# Editing a minibinder against a bacterial GT2 protein

The target is a bacterial protein of the CAZy GT2 family, or possibly one domain of it: MKYANDYSGYGNKVLYQMCNDQPLHNDIDIIVSKLWIIGRSYAASIERKAGKDFKIENAAEIIKKSNIDGYIASVKNIDRLDSSNIALSLNAHKEFTSILKGITGIEKRSLASKYLHFHMPKAFFIYDSIANKKIREKIRNKKSRFTITKNYDDEYEGFSLRCLYYRELFEKELGQLATPRRIDMELLGYGKF

The starting design is a 63-residue minibinder: MSDDDDEEFEEAMELLMNLAMEVMQMAMNLDDSDDDDESRRRLMRVARIFLRLLYKLFESYNQ

Modelled complex:
Amino acid sequence: MKYANDYSGYGNKVLYQMCNDQPLHNDIDIIVSKLWIIGRSYAASIERKAGKDFKIENAAEIIKKSNIDGYIASVKNIDRLDSSNIALSLNAHKEFTSILKGITGIEKRSLASKYLHFHMPKAFFIYDSIANKKIREKIRNKKSRFTITKNYDDEYEGFSLRCLYYRELFEKELGQLATPRRIDMELLGYGKF
Amino acid sequence: MSDDDDEEFEEAMELLMNLAMEVMQMAMNLDDSDDDDESRRRLMRVARIFLRLLYKLFESYNQ
């Protein structure tokens, strides 16, 4: 069974390329660049609602000193998310969200999901409030599949489990495999790239 | 190939151009202190990173 087309436009292509070409977080300039371009592309800018003393260079220093590359590496062998490996994805997201909360005082779960997704696109479903509303609408009658452990970010855990189930339904209907990017495109509607 | 493809490309180019211009403006607004010299140099390097991404985007579109 082949993968459905998940091309999402030139902007996303650039972001995937940037994260593939410069995957590590040992250069402040690269980290600043990633934070800005990912944040501005998805209305998830790290400085939004941050305090007046926020400086992106300081955020980048904290990320450089963190274990972000370890969290990203922990999911490097995920070819396809499933119930056996989703805990690795949820843990990496939890840890990066915690780093961002230390920087901003705010749980930046949307930015965390997008940032990690561009580094490991097979391993992270893409969270925002719109996608979360849509996934709940598409599968609202399947409560038992979504008992969360609360060992991770509650919202992202619930979202990711719903995405696994929705993907199963979507793939049966489509007859093709769907990446996290393809699922995001379905949740946000046609022509959103 | 299509008008939609050209529009996609132009939107991505505009995003990168606006980011590069914003970062260069931030660098020009710094004063001449020693601390601001390091910050200015970093901001210019970030702007060059965005300009390099623009070249890659342009190359990808023209294939």

Two binder helices lie across a mostly helical site. The target offers the aromatic rings of Y10 and W36, the nonpolar side chains of V14, M18 and I37, and charges at D21, D29 and R40.

Each variant edits the incumbent, the best binder so far, and is compared with it. All structures and binding outcomes here are in silico predictions, not measurements.

## 1. E22L and R45V

With E22L and R45V, the variant heavily underperforms the starting design in silico. Each helix gives up a salt bridge: E22 pairs with target R40, and R45 with target D29. Nonpolar replacements can form neither, and no reliable bound arrangement emerges. Either edit could be responsible.

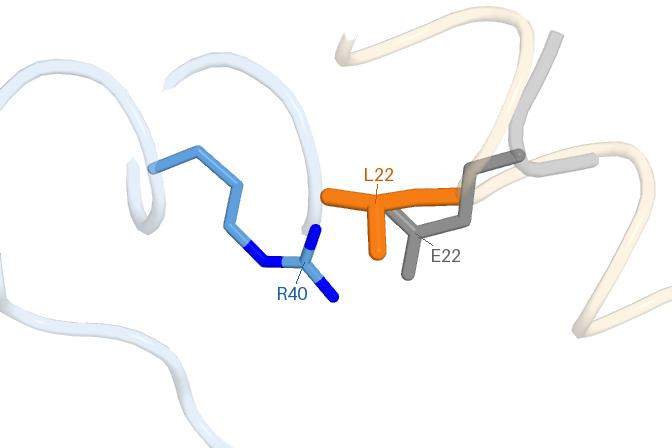
E22L near target R40, with the variant laid onto the earlier design's pose, the old side chain gray, the new one orange and the target blue. Only one of the repeated predictions is pictured each time, with dashes for its possible hydrogen bonds; the text follows the consensus of the predictions, so the two can differ.

## 2. L19N and I49A

Combining L19N with I49A gives a variant that underperforms by a wide margin. In the incumbent, L19 rests against target I37 and R40, and I49 against target D29. The variant has no convincing placement, plausibly because a polar asparagine and a short alanine remove packing from both helices.

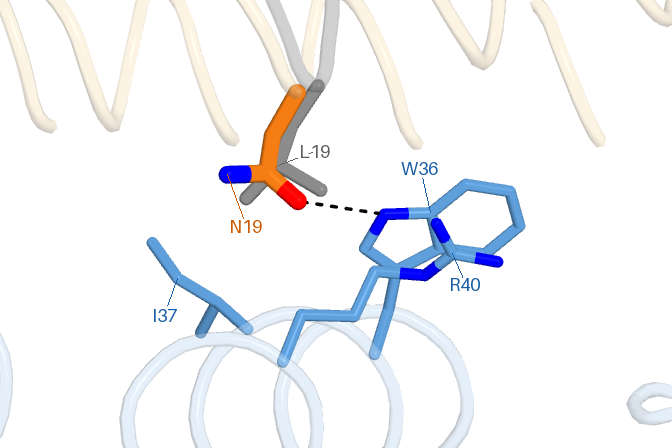
L19N beside target W36, I37 and R40.

## 3. E8W, R45K and S60D

The trio E8W, R45K and S60D underperforms in silico. Originally, E8 lies against target Y10, R45 pairs with target D29, and S60 hydrogen-bonds to target K13. Tryptophan adds considerable bulk, but the variant's position is too uncertain to show which edit hurts.

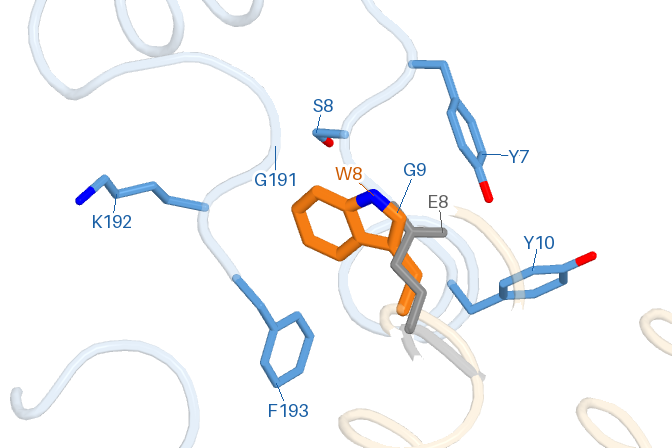
E8W among target Y7, G9, Y10 and F193.

## 4. L43Y

The single edit L43Y, on helix 2, outperforms the starting design by a large margin and gives a new incumbent. Leucine touches only target W36. Tyrosine keeps that contact and also reaches target E57, packing against it and forming a hydrogen bond. The gain probably comes from a side chain that suits both neighbours, with a ring for the tryptophan and a hydroxyl for the carboxylate.

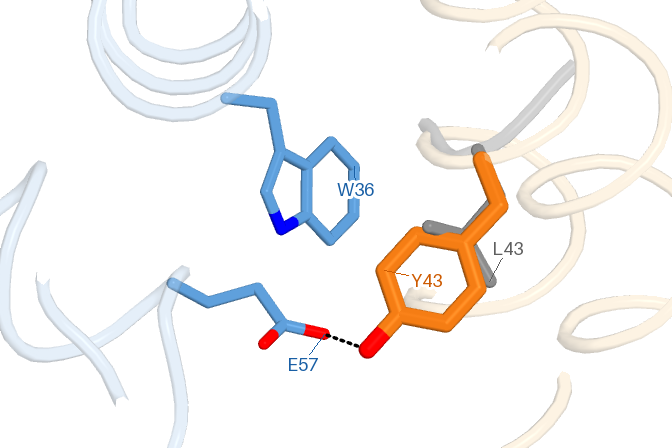
L43Y with target W36 and E57.

## 5. D5G, V23G and V46G

With D5G, V23G and V46G, the design underperforms severely. In the incumbent, D5 hydrogen-bonds to target Y10, V23 touches target W36, and V46 nestles among target D29, V32, S33 and W36. Glycine removes those side chains and tends to loosen helices. Either effect could explain why the variant finds no clear seat on the target.

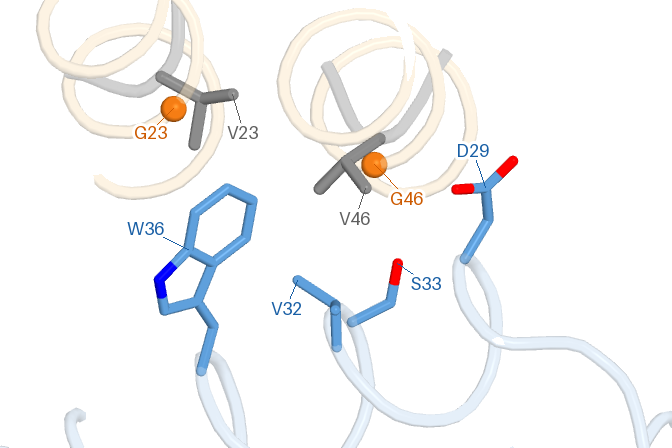
V46G and V23G opposite target D29, V32, S33 and W36.

## 6. E8D, N18D and V23G

Together, E8D, N18D and V23G outperform the incumbent in silico, and all three are carried forward. E8 only brushes the target, whereas the shorter D8 settles against target G9 and Y10 and hydrogen-bonds to the latter's backbone. Position 18 has no stable contact before or after, and G23 nearly loses touch with target W36.

Elsewhere, binder L15, L16 and E22 gain contacts with target I37, V14 and W36 respectively, while binder V46 loses target S33. Helix 1 may be seating more closely, though no single edit can take the credit.

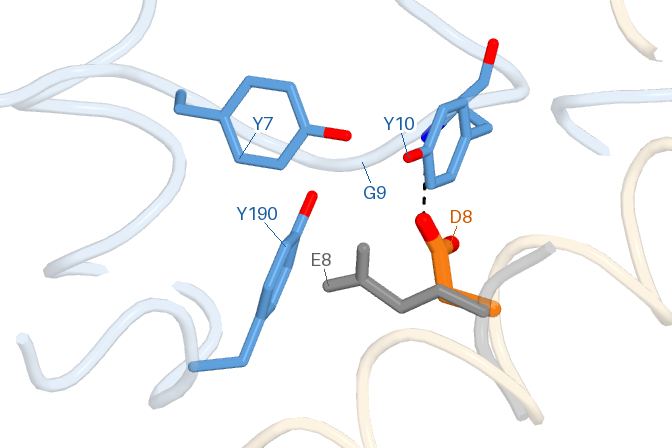
E8D near target Y7, G9, Y10 and Y190.

## 7. F50Y and L54M

F50Y and L54M leave performance about level, so the incumbent stays. Like phenylalanine, Y50 lies against target S33, W36 and I37, and it adds a hydrogen bond to the S33 backbone. Position 54 has no lasting contact in either form. Binder Y43 loses its packing with target W36, which may offset the new bond.

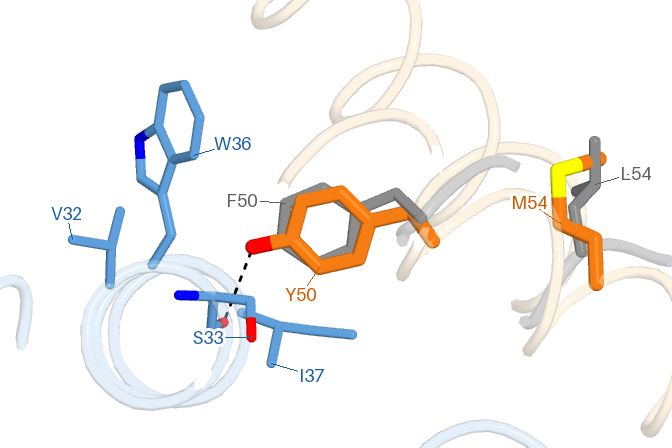
F50Y and L54M, shown with target V32, S33, W36 and I37.

## 8. G23V, Y43N and F50V

The variant carrying G23V, Y43N and F50V greatly underperforms, and its bound position is unresolved. It loses two rings: Y43, which links target W36 and E57, and F50, which covers target S33, W36 and I37. Since an earlier incumbent has valine at 23, the smaller side chains at 43 and 50 are the likelier cause.

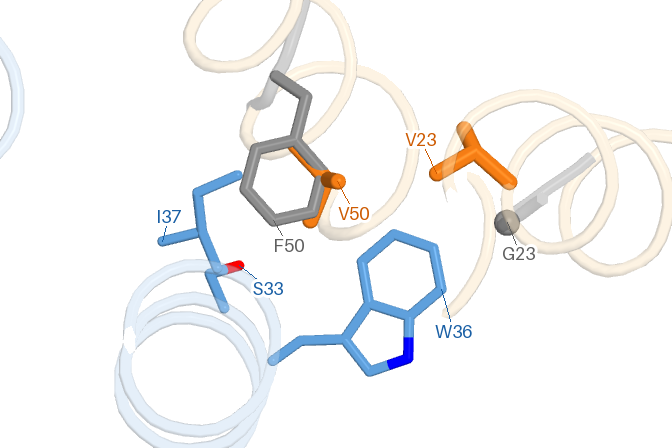
F50V and G23V facing target S33, W36 and I37.

## 9. L15F and R42K

L15F paired with R42K underperforms sharply in silico. L15 touches target I37, and phenylalanine extends that to target R40, S41 and F193. Meanwhile, K42 only grazes target D29, giving up arginine's salt bridge there and its packing against target I28. The ring may fit poorly despite its extra contacts, or the lost arginine may matter more.

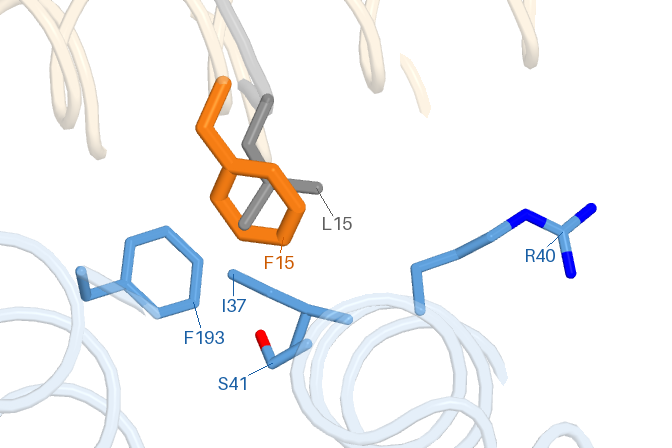
L15F among target I37, R40, S41 and F193.

## 10. M26E and R45K

With M26E and R45K, the variant underperforms the incumbent. M26 leans on target W36, which glutamate hardly reaches, and a carboxylate is a poor partner for an aromatic face. K45 stays against target D29 but loses the salt bridge. Binder I49 gains target S33, while binder S39 loses its hydrogen bond to target E57. Any of these losses could contribute.

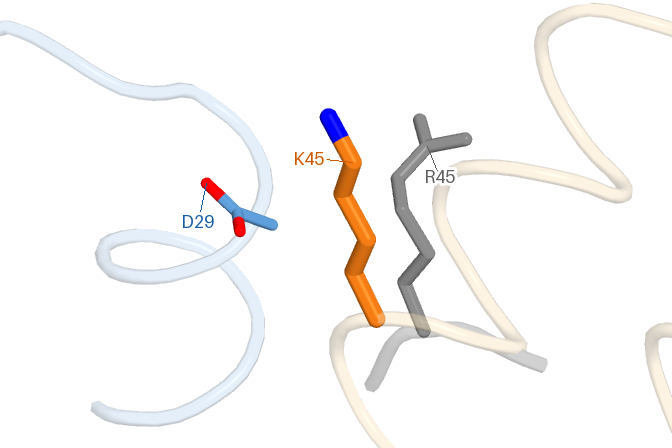
R45K next to target D29.

## 11. D5T and R45N

D5T and R45N roughly match the incumbent and are not kept. Position 5 only skims target Y10 in either form. N45 replaces the salt bridge to target D29 with a hydrogen bond, suggesting that a charge here is dispensable. Binder R42 and I49 gain packing with target E57 and S33 respectively, and the S39 hydrogen bond is again lost.

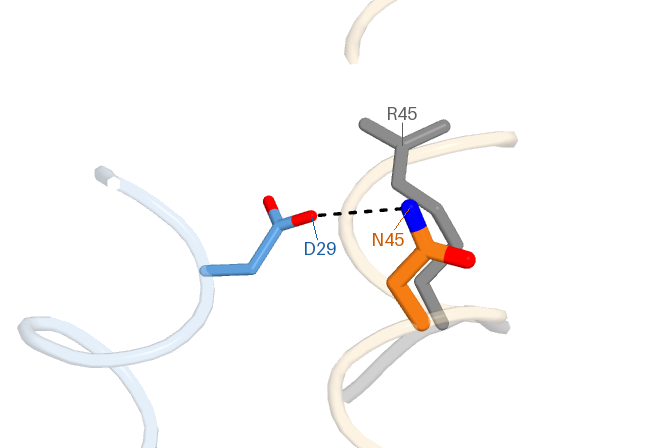
R45N alongside target D29.

## 12. L15M and E22K

The variant with L15M and E22K outperforms in silico and becomes the incumbent. Flexible, unbranched M15 keeps leucine's contact with target I37 and also reaches target R40. Position 22 stays against target W36, but reversing its charge moves its salt bridge from target R40 to target E47. The gain could reflect the added packing, the new pairing or both.

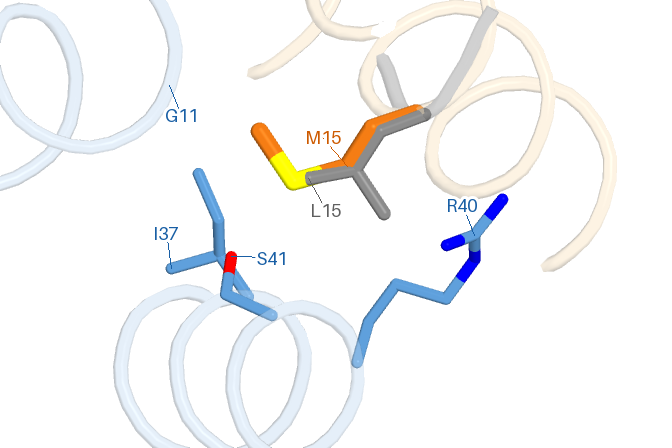
L15M with target G11, I37, R40 and S41.

## 13. L19R

On its own, L19R underperforms. Leucine fits against target W36, I37 and R40, while arginine keeps the first two and loses R40. A positive charge probably suits this spot poorly, with nonpolar surface and another arginine so close. Binder Y43 also loses target I56, and new contacts from binder I49 and S60 do not make up the difference.

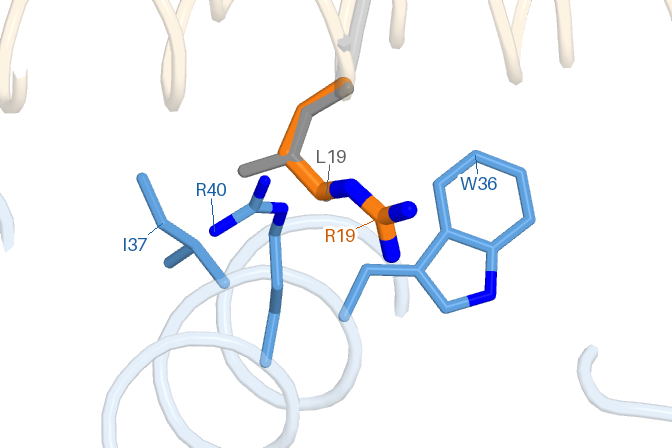
L19R beside target W36, I37 and R40.

## 14. A12V

A12V performs on a par with the incumbent and is not retained. Alanine touches target Y10, and valine adds target G11 and F193. Binder I49 and S60 gain contacts too, while binder L16 loses target V14. There seems to be room for a slightly larger side chain, but no clear benefit.

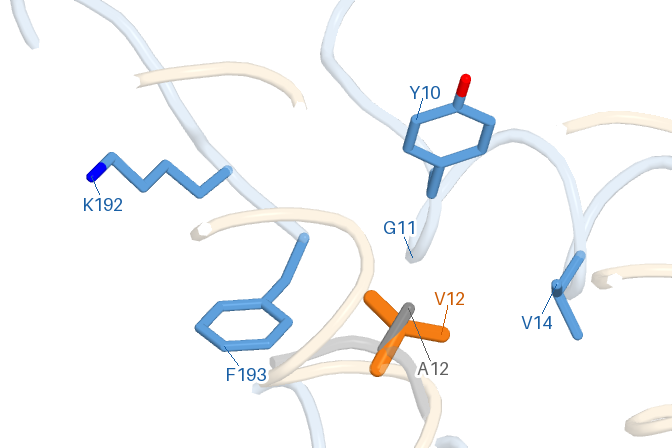
A12V among target Y10, G11, V14 and F193.

## 15. M15H

With M15H alone, the design underperforms by a large margin in silico. Histidine keeps methionine's contact with target R40 and hydrogen-bonds to target S41, but leaves target I37. Binder K22 and S39 also lose their links to target E47 and E57, although binder I49 and S60 gain contacts. A rigid, polar ring appears to be a poor substitute for a flexible, nonpolar chain here.

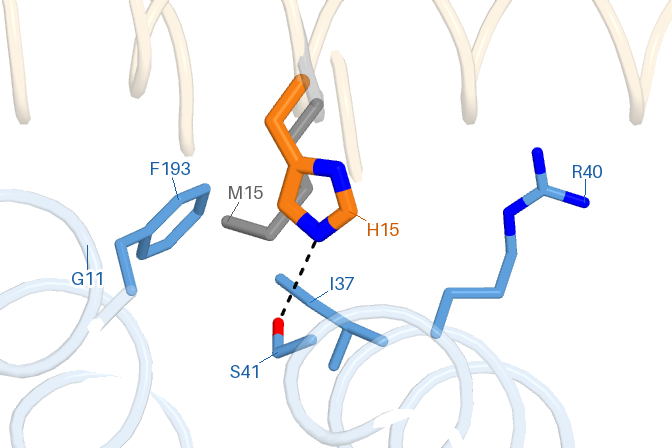
M15H near target I37, R40, S41 and F193.

## 16. A12V, M17A and S60A

A12V, M17A and S60A together make no appreciable difference, and the incumbent stands. V12 adds target G11 to the contact with target Y10, while positions 17 and 60 have no consistent partner before or after. Binder I49 gains packing, but L16 loses target V14, R42 its salt bridge to target D29, and Y43 its hydrogen bond to target E57. The contacts do not readily explain the level result.

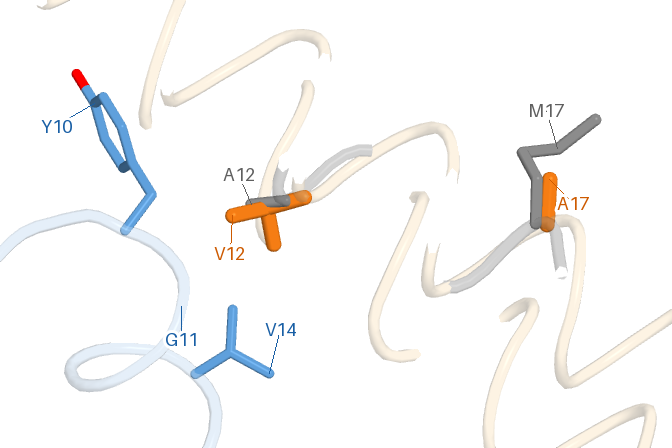
A12V and M17A, shown with target Y10, G11 and V14.

## The final design

The best design is variant 12: MSDDDDEDFEEAMEMLMDLAMKGMQMAMNLDDSDDDDESRRRYMRVARIFLRLLYKLFESYNQ

It carries E8D, L15M, N18D, E22K, V23G and L43Y, and far outperforms the start in silico. Its confidently predicted interface also includes salt bridges from binder D18 to target R40 and from binder R42 to target E57.

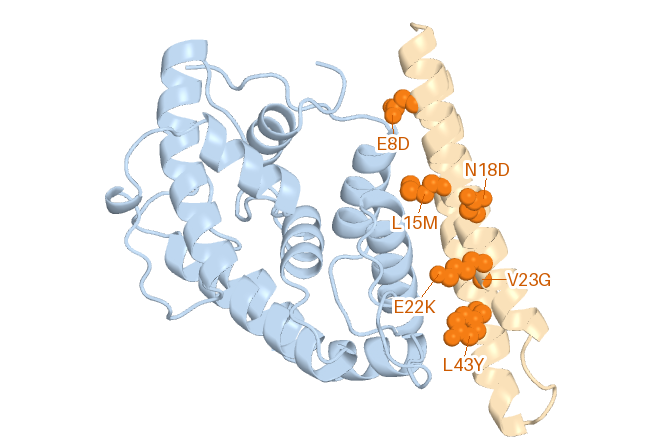
The final complex, with the target pale blue, the binder pale orange and the side chains that differ from the start as orange spheres.

## What this target wants from a binder

The predictions favor nonpolar packing around target W36 and I37, edged with polar contacts. On binder helix 1, that means methionine or leucine at 15, leucine at 19 and methionine at 26. On helix 2, it means tyrosine at 43, valine at 46 and an aromatic ring at 50. Single edits give the clearest evidence for positions 15, 19 and 43, with Y43 spanning target W36 and E57.

Around this core, the favored design places D8 against the backbone of target Y10, whose other neighbours include binder F9, A12, L57 and Y61. It pairs D18 with target R40, K22 with target E47, K56 with target D21, and R42 and R45 with target D29, though asparagine appears tolerable at 45. These preferences are less certain, resting on combined edits or on contacts alone.

The predictions argue against histidine at 15 and arginine at 19. More tentatively, they disfavor phenylalanine at 15, glutamate at 26, lysine at 42 or 45, and smaller side chains at 43, 46 and 50. Extra contacts at 12 or 50 bring no clear gain in predicted binding, so a side chain's fit to its neighbours seems a better guide than how many of them it touches.